A leucine ends the chain of this target, a DUF5615 family PIN-like protein from the Terrabacteria group, and offers a binder both a hydrophobic side chain and exposed backbone oxygens. Beside it lies a helix that mixes leucines with acidic residues. The structures here are computed, and every verdict on binding is a prediction from a modelled interface, not a measurement.

The target sequence is: MLRLLSDENFNGDIVRGLFLRQPDLDLVRVQDVGLRKVDDQAILDWAANNERILLTHDRATMPDFAYERLARGEQMAGLFVVNDRMPVRQVIDELLLLIDCSEQPEWKGVVLYLPL

The starting minibinder, 65 residues long, is: MIIFRILERGFEKLLEESDDPAIREELDRLRTLMASNPPPTYAEQRRFVERLFELRSEVAEQKAQ

Backbone model:
């Protein structure tokens, strides 16, 4: 089971659809853990400290911050960059594949782009 | 690459879930292609992903009957 964190602007339809398909999903939202309106670097710090893979639509800046962390030797549980033009059903399908067919430690230091 | 390992695990799970000979034959063929040398390219990865989801849908439909 993967441990996920969705950022504030992550499409809520994806999160709802994931929980419908897998009610025991281990996903928390940034807004539910007291991180509303926090900058991207603080979100990455929190995700790393809590060993959660971050889900984001931010292709513009979030990957750069993640690579900067890795260049400094800082930990990262993983980053999934989901294209915001993907059909919601396709995102849910691909995320459920990752959840069913991978282990949390495999994603340490990895930036993954969806679609696969 | 992690994605090809994930795909292999996805095909293995479908082999465990289906006794349909046509589906099982297709799964075996896909796993053989994925184990090829040289390994599949990134463009070929997309096709494996699409085929995996088509087969997952077909197996799920068969199990719902």
């Amino acid at each position: 089971m993967l441990r996920l964190l969705s950022d504030e602007n992550f499409n809520g339809d994806i999160v709802r659809g994931l929980f419908l398909r897998q009610p025991d999903l281990d996903l928390v939202r940034v807004q539910d853990v007291g991180l509303r309106k926090v900058d991207d670097q603080a979100i990455l710090d929190w995700a790393a400290n809590n060993e959660r893979i971050l889900l984001t639509h931010d292709r513009a800046t979030m990957p750069d911050f993640a690579y900067e962390r890795l260049a400094r030797g800082e930990q990262m549980a993983g980053l999934f960059v989901v294209n915001d033009r993907m059909p919601v059903r396709q995102v849910i399908d691909e995320l459920l594949l990752l959840i069913d067919c991978s282990e949390q430690p495999e994603w340490k230091g990895v930036v993954l782009y969806l679609p696969l | 690459m992690i994605i090809f390992r994930i795909l292999e695990r996805g095909f293995e799970k479908l082999l465990e879930e289906s006794d349909d000979p046509a589906i099982r034959e297709e799964l075996d063929r896909l796993r053989t292609l994925m184990a090829s040398n040289p390994p599949p390219t990134y463009a070929e990865q997309r096709r494996f992903v699409e085929r995996l989801f088509e087969l997952r849908s077909e197996v799920a439909e068969q199990k719902a009957q």

From the binder's first helix, I2 rests against target E106 and W107, I3 against L112, and I6 against L97, L98, C101, S102 and W107. Binder R5 and R9 form salt bridges with target E106, and R9 and K13 touch C101. From the third helix, R46 reaches target E94 and the terminal L116, V49 meets L116, L52 and F53 cover L97, and R56 pairs with D100. Each mutant is compared with its parent, the best design so far. R21 and all residues numbered above 65 belong to the target; the rest are the binder's.

The first mutant changes N to I at position 37 and is a better predicted binder. Neither side chain holds a contact with the target from this loop, but binder Y42 now lies against target L116 and hydrogen bonds to the backbone of P115. The benefit is presumably indirect, perhaps through how the loop places the third helix. I37 is carried forward.

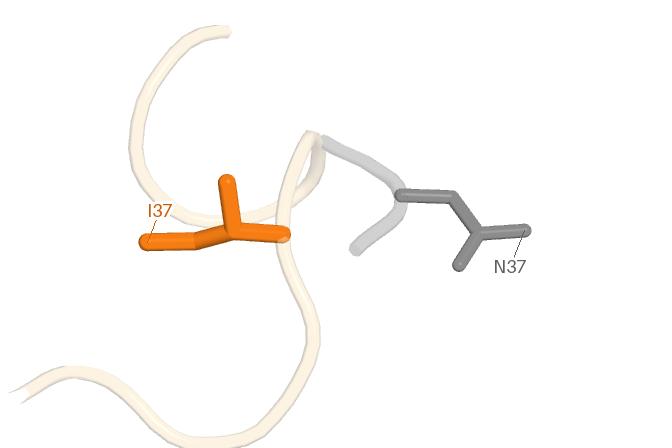
N to I at position 37, with the old side chain gray and the new one orange; target residues, blue in close-ups, are too distant to appear here. In every panel, a dashed line is a polar contact in that particular model; only those that persist from model to model count as bonds in the text.

Substituting R to N at position 9 and Q to M at position 45 gives a mutant that ranks far lower. R9 lies on target C101, hydrogen bonds to its backbone and pairs with E106, whereas the short, neutral asparagine only grazes C101. M45 gives up a faint touch on L116, and the binder shifts on the target. Losing arginine's reach and charge is the likelier cause, though the two substitutions are not separated.

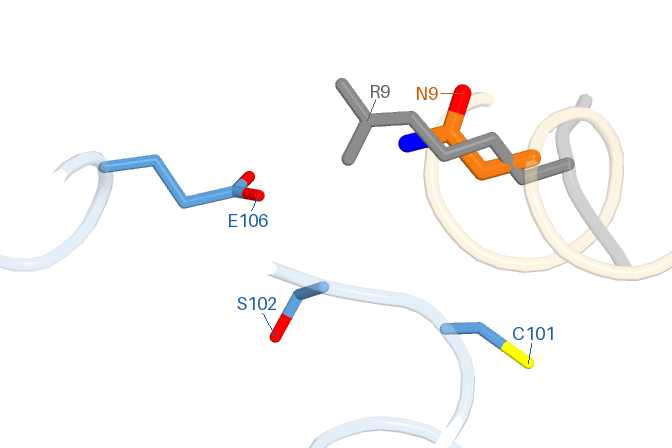
R to N at position 9, with target C101, S102 and E106.

With I to L at position 3, the design is a far poorer predicted binder. The side chain moves from target L112 to L116, while binder I2 leaves E106, I6 leaves W107 and Y42 loses its hydrogen bond to P115. Leucine and isoleucine are the same size, so where the side chain branches seems to matter for seating this end of the helix.

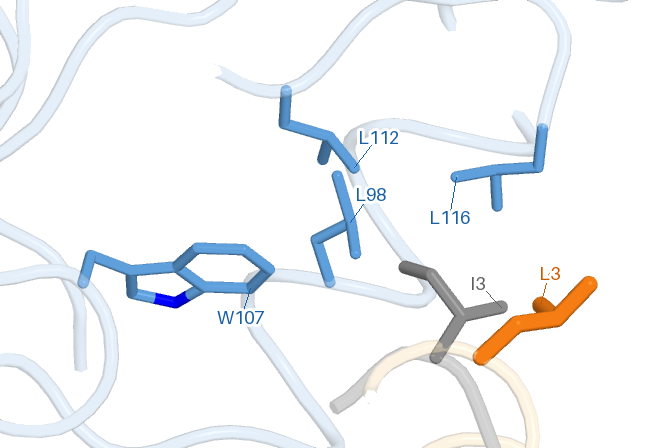
I to L at position 3, among target L98, W107, L112 and L116.

Changing R to L at position 46 sends the design far down the ranking. Arginine forms a salt bridge with target E94 and a hydrogen bond to the backbone of L116. A leucine side chain can do neither and settles against Q90. The binder shifts and sheds contacts along its first helix, which suggests that R46 helps position the whole interface.

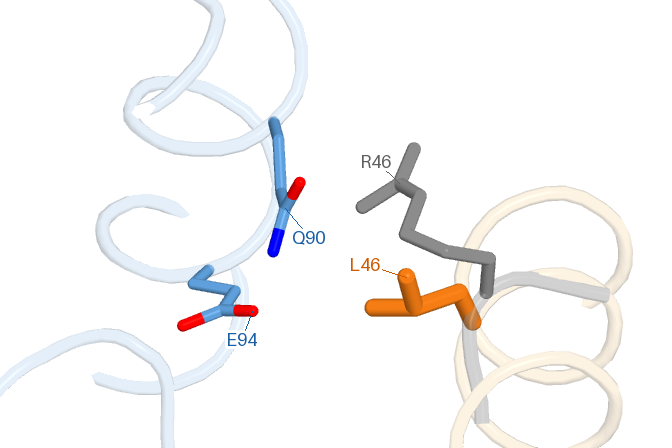
R to L at position 46 near target Q90 and E94, with the old binder laid onto the new pose.

The mutant carrying R to L at position 5 and F to W at position 53 ranks far below the parent. L5 loses the salt bridge to target E106. F53 spans D93, E94 and L97, while the larger tryptophan meets target R21 and hydrogen bonds to D93, leaving E94 and L97. A new polar bond may be poor payment for uncovering a leucine, but either substitution could contribute.

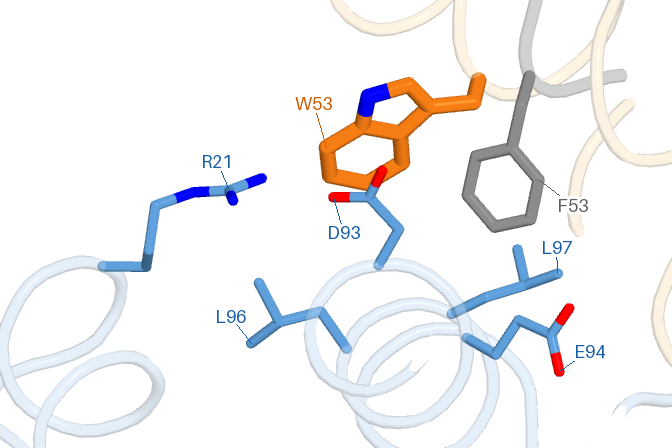
F to W at position 53, with target R21, D93, E94, L96 and L97.

Together, R to K at position 5 and G to A at position 10 make a better predicted binder. K5 gives up the salt bridge to target E106, so a design can improve without it. A10 brushes L97 as well as C101, binder K13 gains a hydrogen bond to the backbone of D100, and I6 leaves L98. Alanine favors a helix much more than glycine does and may steady this one, although neither substitution is tested alone. Both pass into the new parent.

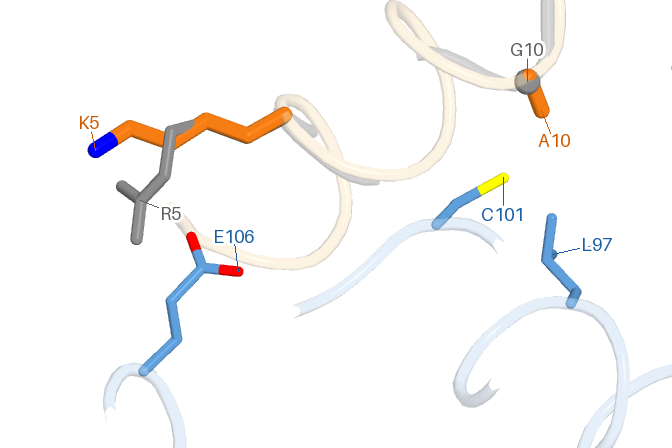
G to A at position 10 and R to K at position 5, with target L97, C101 and E106.

On this parent, I to L at position 3 ranks lower. Leucine again trades target L112 for L116. Binder Y42 loses its hold on P115 and L116, and K13 its hydrogen bond to D100. Seeing the same move in two backgrounds strengthens the inference that isoleucine's shape suits this spot.

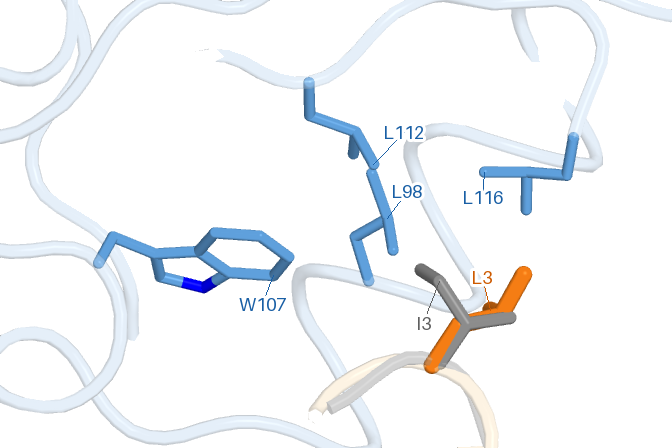
I to L at position 3, beside target L98, W107, L112 and L116.

Combining I to W at position 3 with R to M at position 56 yields a much poorer predicted binder. W3 leaves target L112 and spreads over L97, L98 and L116, while M56 loses the light touch that R56 has on L97 and C101 in this parent. Binder K13 and Y42 both lose their hydrogen bonds to the target backbone. The bulky ring may find its new contacts at the expense of the surrounding fit.

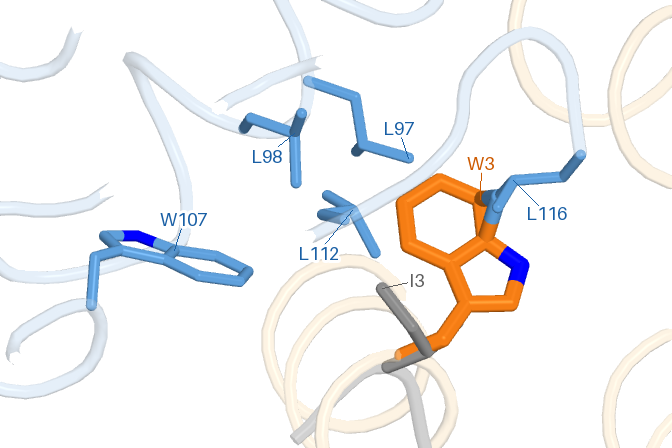
I to W at position 3, with target L97, L98, W107, L112 and L116.

Next come K to R at position 13 and F to Y at position 53, and the mutant ranks much lower. R13 keeps the hydrogen bond to target D100 but comes off C101. Y53 hydrogen bonds to the backbone of L97 and exchanges E94 for L96, and binder I3 slips from L112 to L116. Both substitutions look conservative, yet accommodating a hydroxyl or a broader charged group may be enough to disturb packing elsewhere.

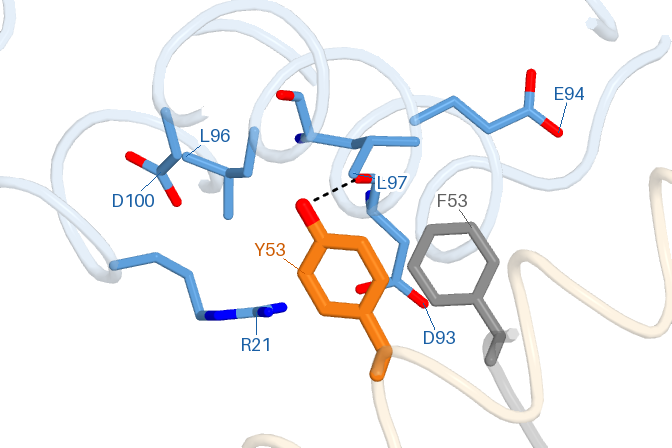
F to Y at position 53, with target R21, D93, E94, L96, L97 and D100.

With I to V at position 6 and S to D at position 57, the design ranks higher. The smaller valine keeps target L97 and C101 but releases S102 and W107, and position 57 has no lasting contact before or after. Binder I3 now reaches L116 as well as L112, and R56 pairs with D93, though close to the like charge of target R21. These rearrangements may outweigh the losses, but the contacts do not show which substitution helps. Both are kept.

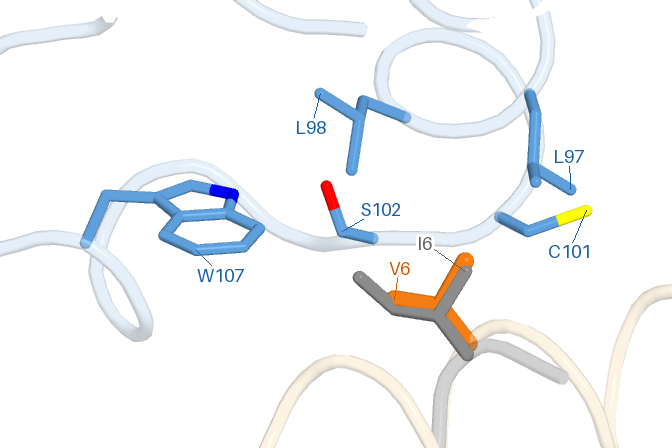
I to V at position 6, among target L97, L98, C101, S102 and W107.

Substituting I to W at position 3 and F to V at position 53 produces a far poorer predicted binder. This time W3 finds no stable contact, leaving target L112 and L116, and V53 reaches D93 but not E94 or L97. A new salt bridge from binder D57 to target R89 apparently cannot offset weaker hydrophobic packing on both helices.

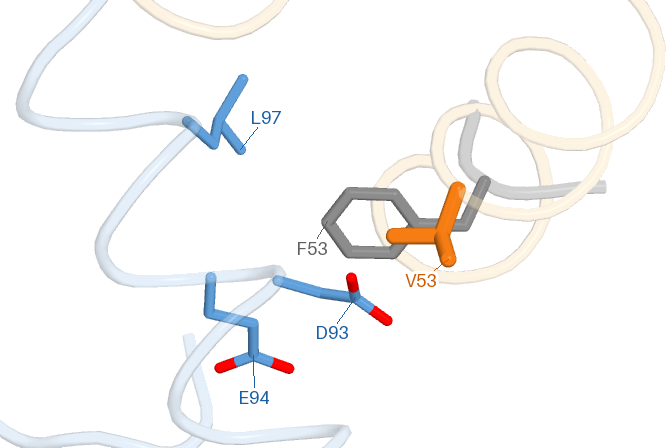
F to V at position 53, with target D93, E94 and L97.

The pairing of R to Q at position 46 and F to N at position 53 ranks below the parent. Q46 touches target P115 in place of the arginine's bonds to E94 and L116, and N53 retains only D93. Binder R56 picks up L97 and a salt bridge to D100, which may cushion the loss, but the neutral amides reproduce neither the charge nor the broad ring they replace.

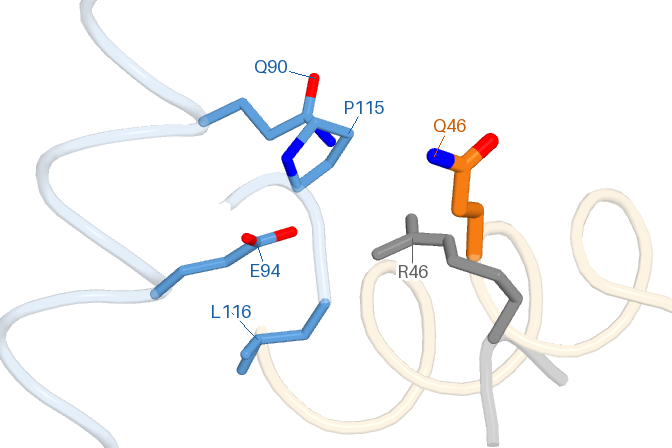
R to Q at position 46, with target Q90, E94, P115 and L116.

When V to A at position 6 joins R to E at position 46, the mutant ranks far lower. Its placement on the target is too uncertain for contacts to be read. On chemical grounds, alanine should cover less of target L97 and C101, and glutamate would put a negative charge where arginine pairs with E94.

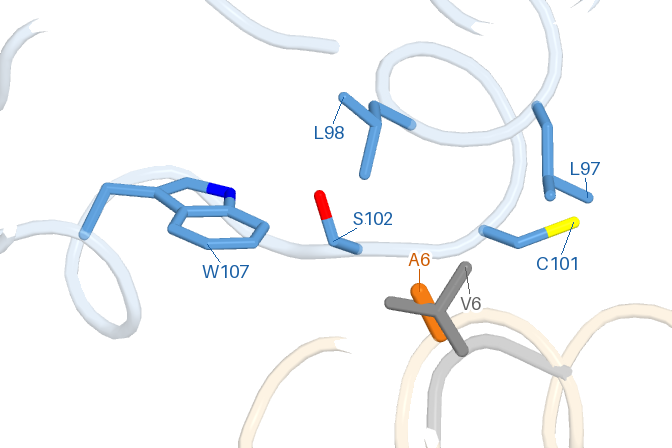
V to A at position 6, with target L97, L98, C101, S102 and W107.

Changing R to K at position 9 and A to G at position 10 makes a much poorer predicted binder. Lysine still rests on target C101, but loses the backbone hydrogen bond there and the salt bridge to E106. G10 no longer brushes L97, and binder V6 comes off C101. Positive charge alone seems unable to replace arginine's forked tip, and the return of glycine may also loosen the helix.

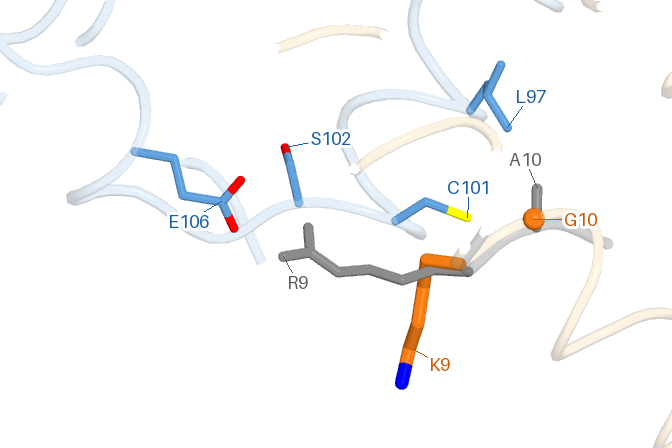
R to K at position 9 and A to G at position 10, near target L97, C101, S102 and E106.

A mutant with A to P at position 10 and Y to R at position 42 falls far below the parent. R42 preserves the tyrosine's contacts with target P115 and L116, and P10 sits more closely on L97 and C101 than alanine does. However, neighboring R9 loses its hydrogen bond and salt bridge, and K13 leaves C101. Proline lacks the backbone NH that a helix relies on, so local distortion is a plausible explanation.

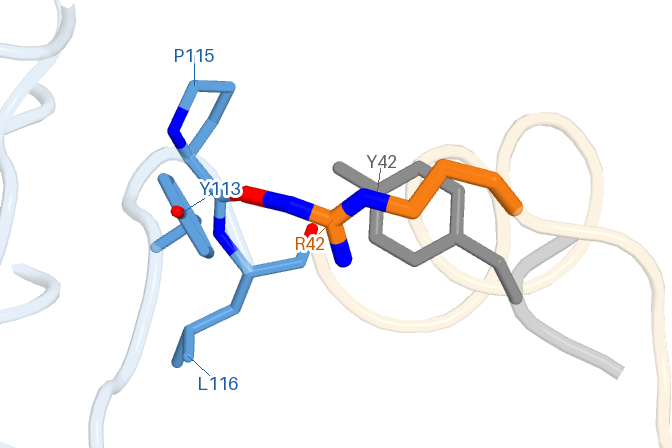
Y to R at position 42, beside target Y113, P115 and L116.

Introducing I to K at position 3 and F to R at position 53 leaves a far poorer predicted binder. K3 keeps target L116 but not L112. R53 forms a salt bridge with D93, yet abandons L97 and E94 and approaches the positive R89. Binder Y42 and Q45 also come off L116. Despite the acidic residues nearby, these positions appear better served by hydrophobic side chains.

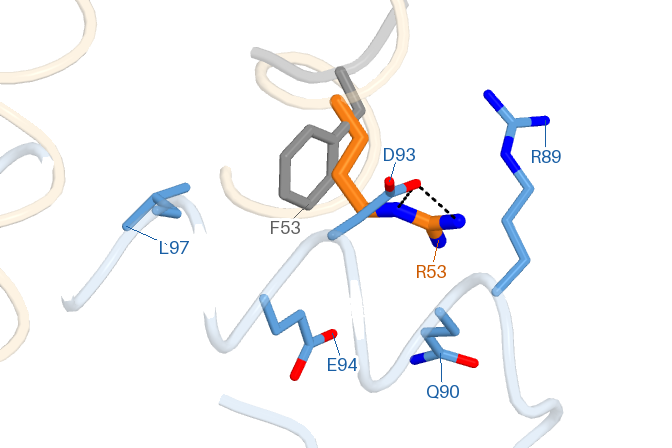
F to R at position 53, with target R89, Q90, D93, E94 and L97.

With I to L at position 2 and R to H at position 56, the mutant ranks much lower. L2 holds target W107 and adds E106, but the shorter, mostly neutral histidine loses the salt bridge to D93 and finds no other partner. Binder I3 leaves L112, and V6 and L52 leave L97 as L7 and A10 move onto it. Either the lost charge pair or this repacking could be responsible.

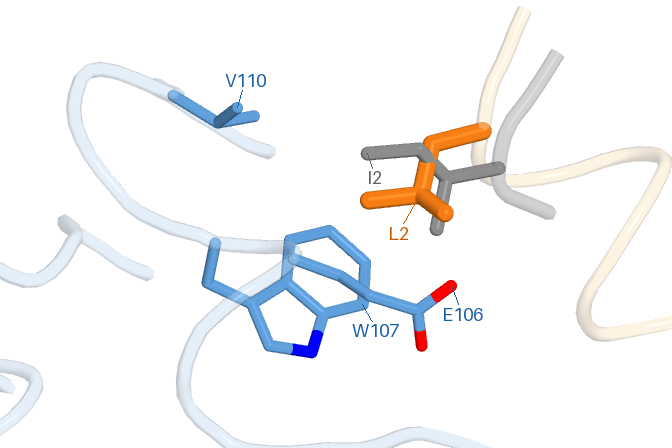
I to L at position 2, with target E106, W107 and V110.

The substitutions R to Q at position 9 and R to E at position 46 give a much poorer predicted binder. Q9 merely rests on target C101, and E46 only skims L116. The salt bridges and backbone hydrogen bonds of both arginines are gone, and E46 is probably repelled by E94. Binder K5 takes up the pairing with E106 without rescuing the design.

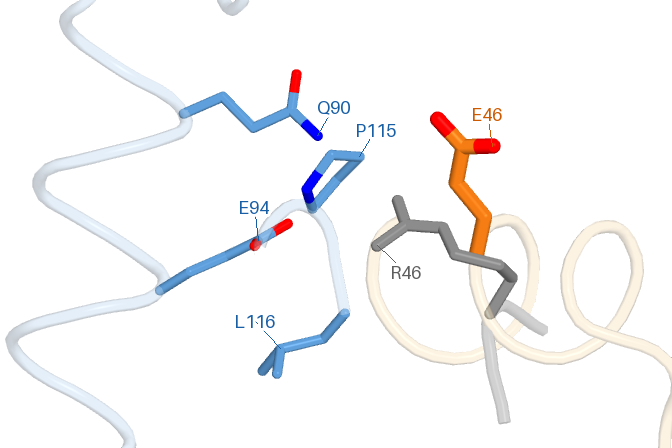
R to E at position 46, with target Q90, E94, P115 and L116.

Making R to H at position 9 along with Y to F at position 42 drops the design far down the ranking. Histidine keeps the contact and backbone hydrogen bond with target C101 but not the salt bridge to E106. Phenylalanine stays on L116 but, having no hydroxyl, loses the hydrogen bond to P115. Since packing survives at both positions, one or both of those polar links probably matter.

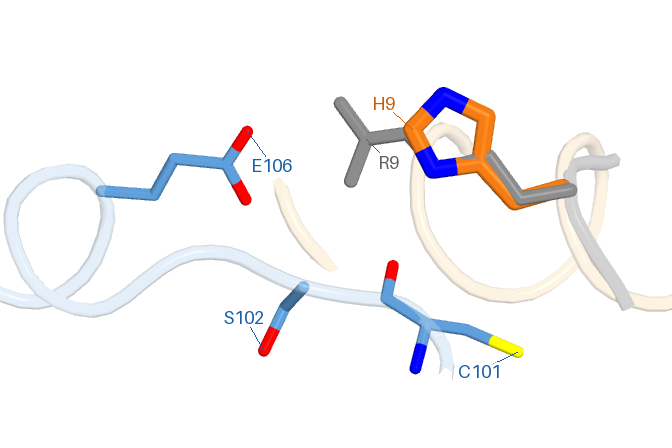
R to H at position 9, with target C101, S102 and E106.

The best design overall carries R to K at position 5, I to V at position 6, G to A at position 10, N to I at position 37 and S to D at position 57. It is a far better predicted binder than the start, and its interface is modelled with confidence.

Its sequence is: MIIFKVLERAFEKLLEESDDPAIREELDRLRTLMASIPPPTYAEQRRFVERLFELRDEVAEQKAQ

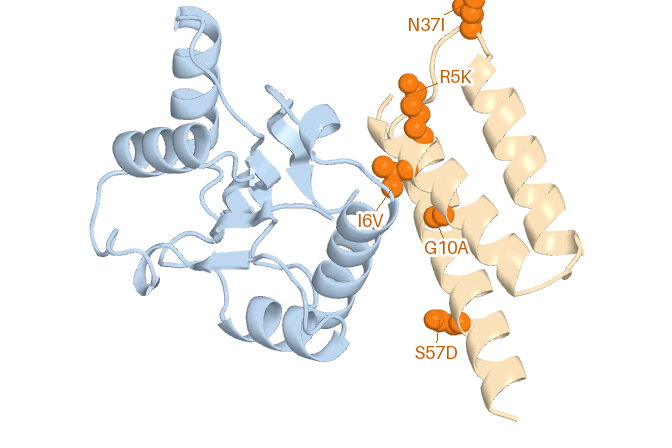
The final complex, with the target pale blue, the binder pale orange and the side chains that differ from the start as orange spheres.

The predictions favor a binder that covers the target's leucines and flanks them with arginines at positions 9 and 46. Each arginine joins an acidic side chain to a piece of target backbone: R9 links E106 and C101, and R46 links E94 and L116. Every mutant that replaces either ranks lower, although only position 46 is tested alone. Tyrosine at 42 adds a hydrogen bond to the backbone of P115, and arginine at 56 can pair with D93 or D100.

For the hydrophobic contacts, the predictions favor fit over bulk: isoleucine at 3 on L112 and L116, a compact valine at 6 on L97 and C101, and phenylalanine at 53 across D93, E94 and L97. Binder I2, V49 and L52 complete the cover on W107, L116 and L97, respectively. The evidence is most direct at position 3, since 6 and 53 change only in paired substitutions. The favored design also has alanine at 10, isoleucine at 37 and aspartate at 57, so positions with little or no target contact deserve attention.

The predictions argue against leucine, tryptophan or lysine at 3, glycine or proline at 10, an acidic residue at 46, and larger, smaller or more polar replacements for F53. On this target, a new hydrogen bond or salt bridge is not expected to help much if it costs the arginine links or the packing on the leucines.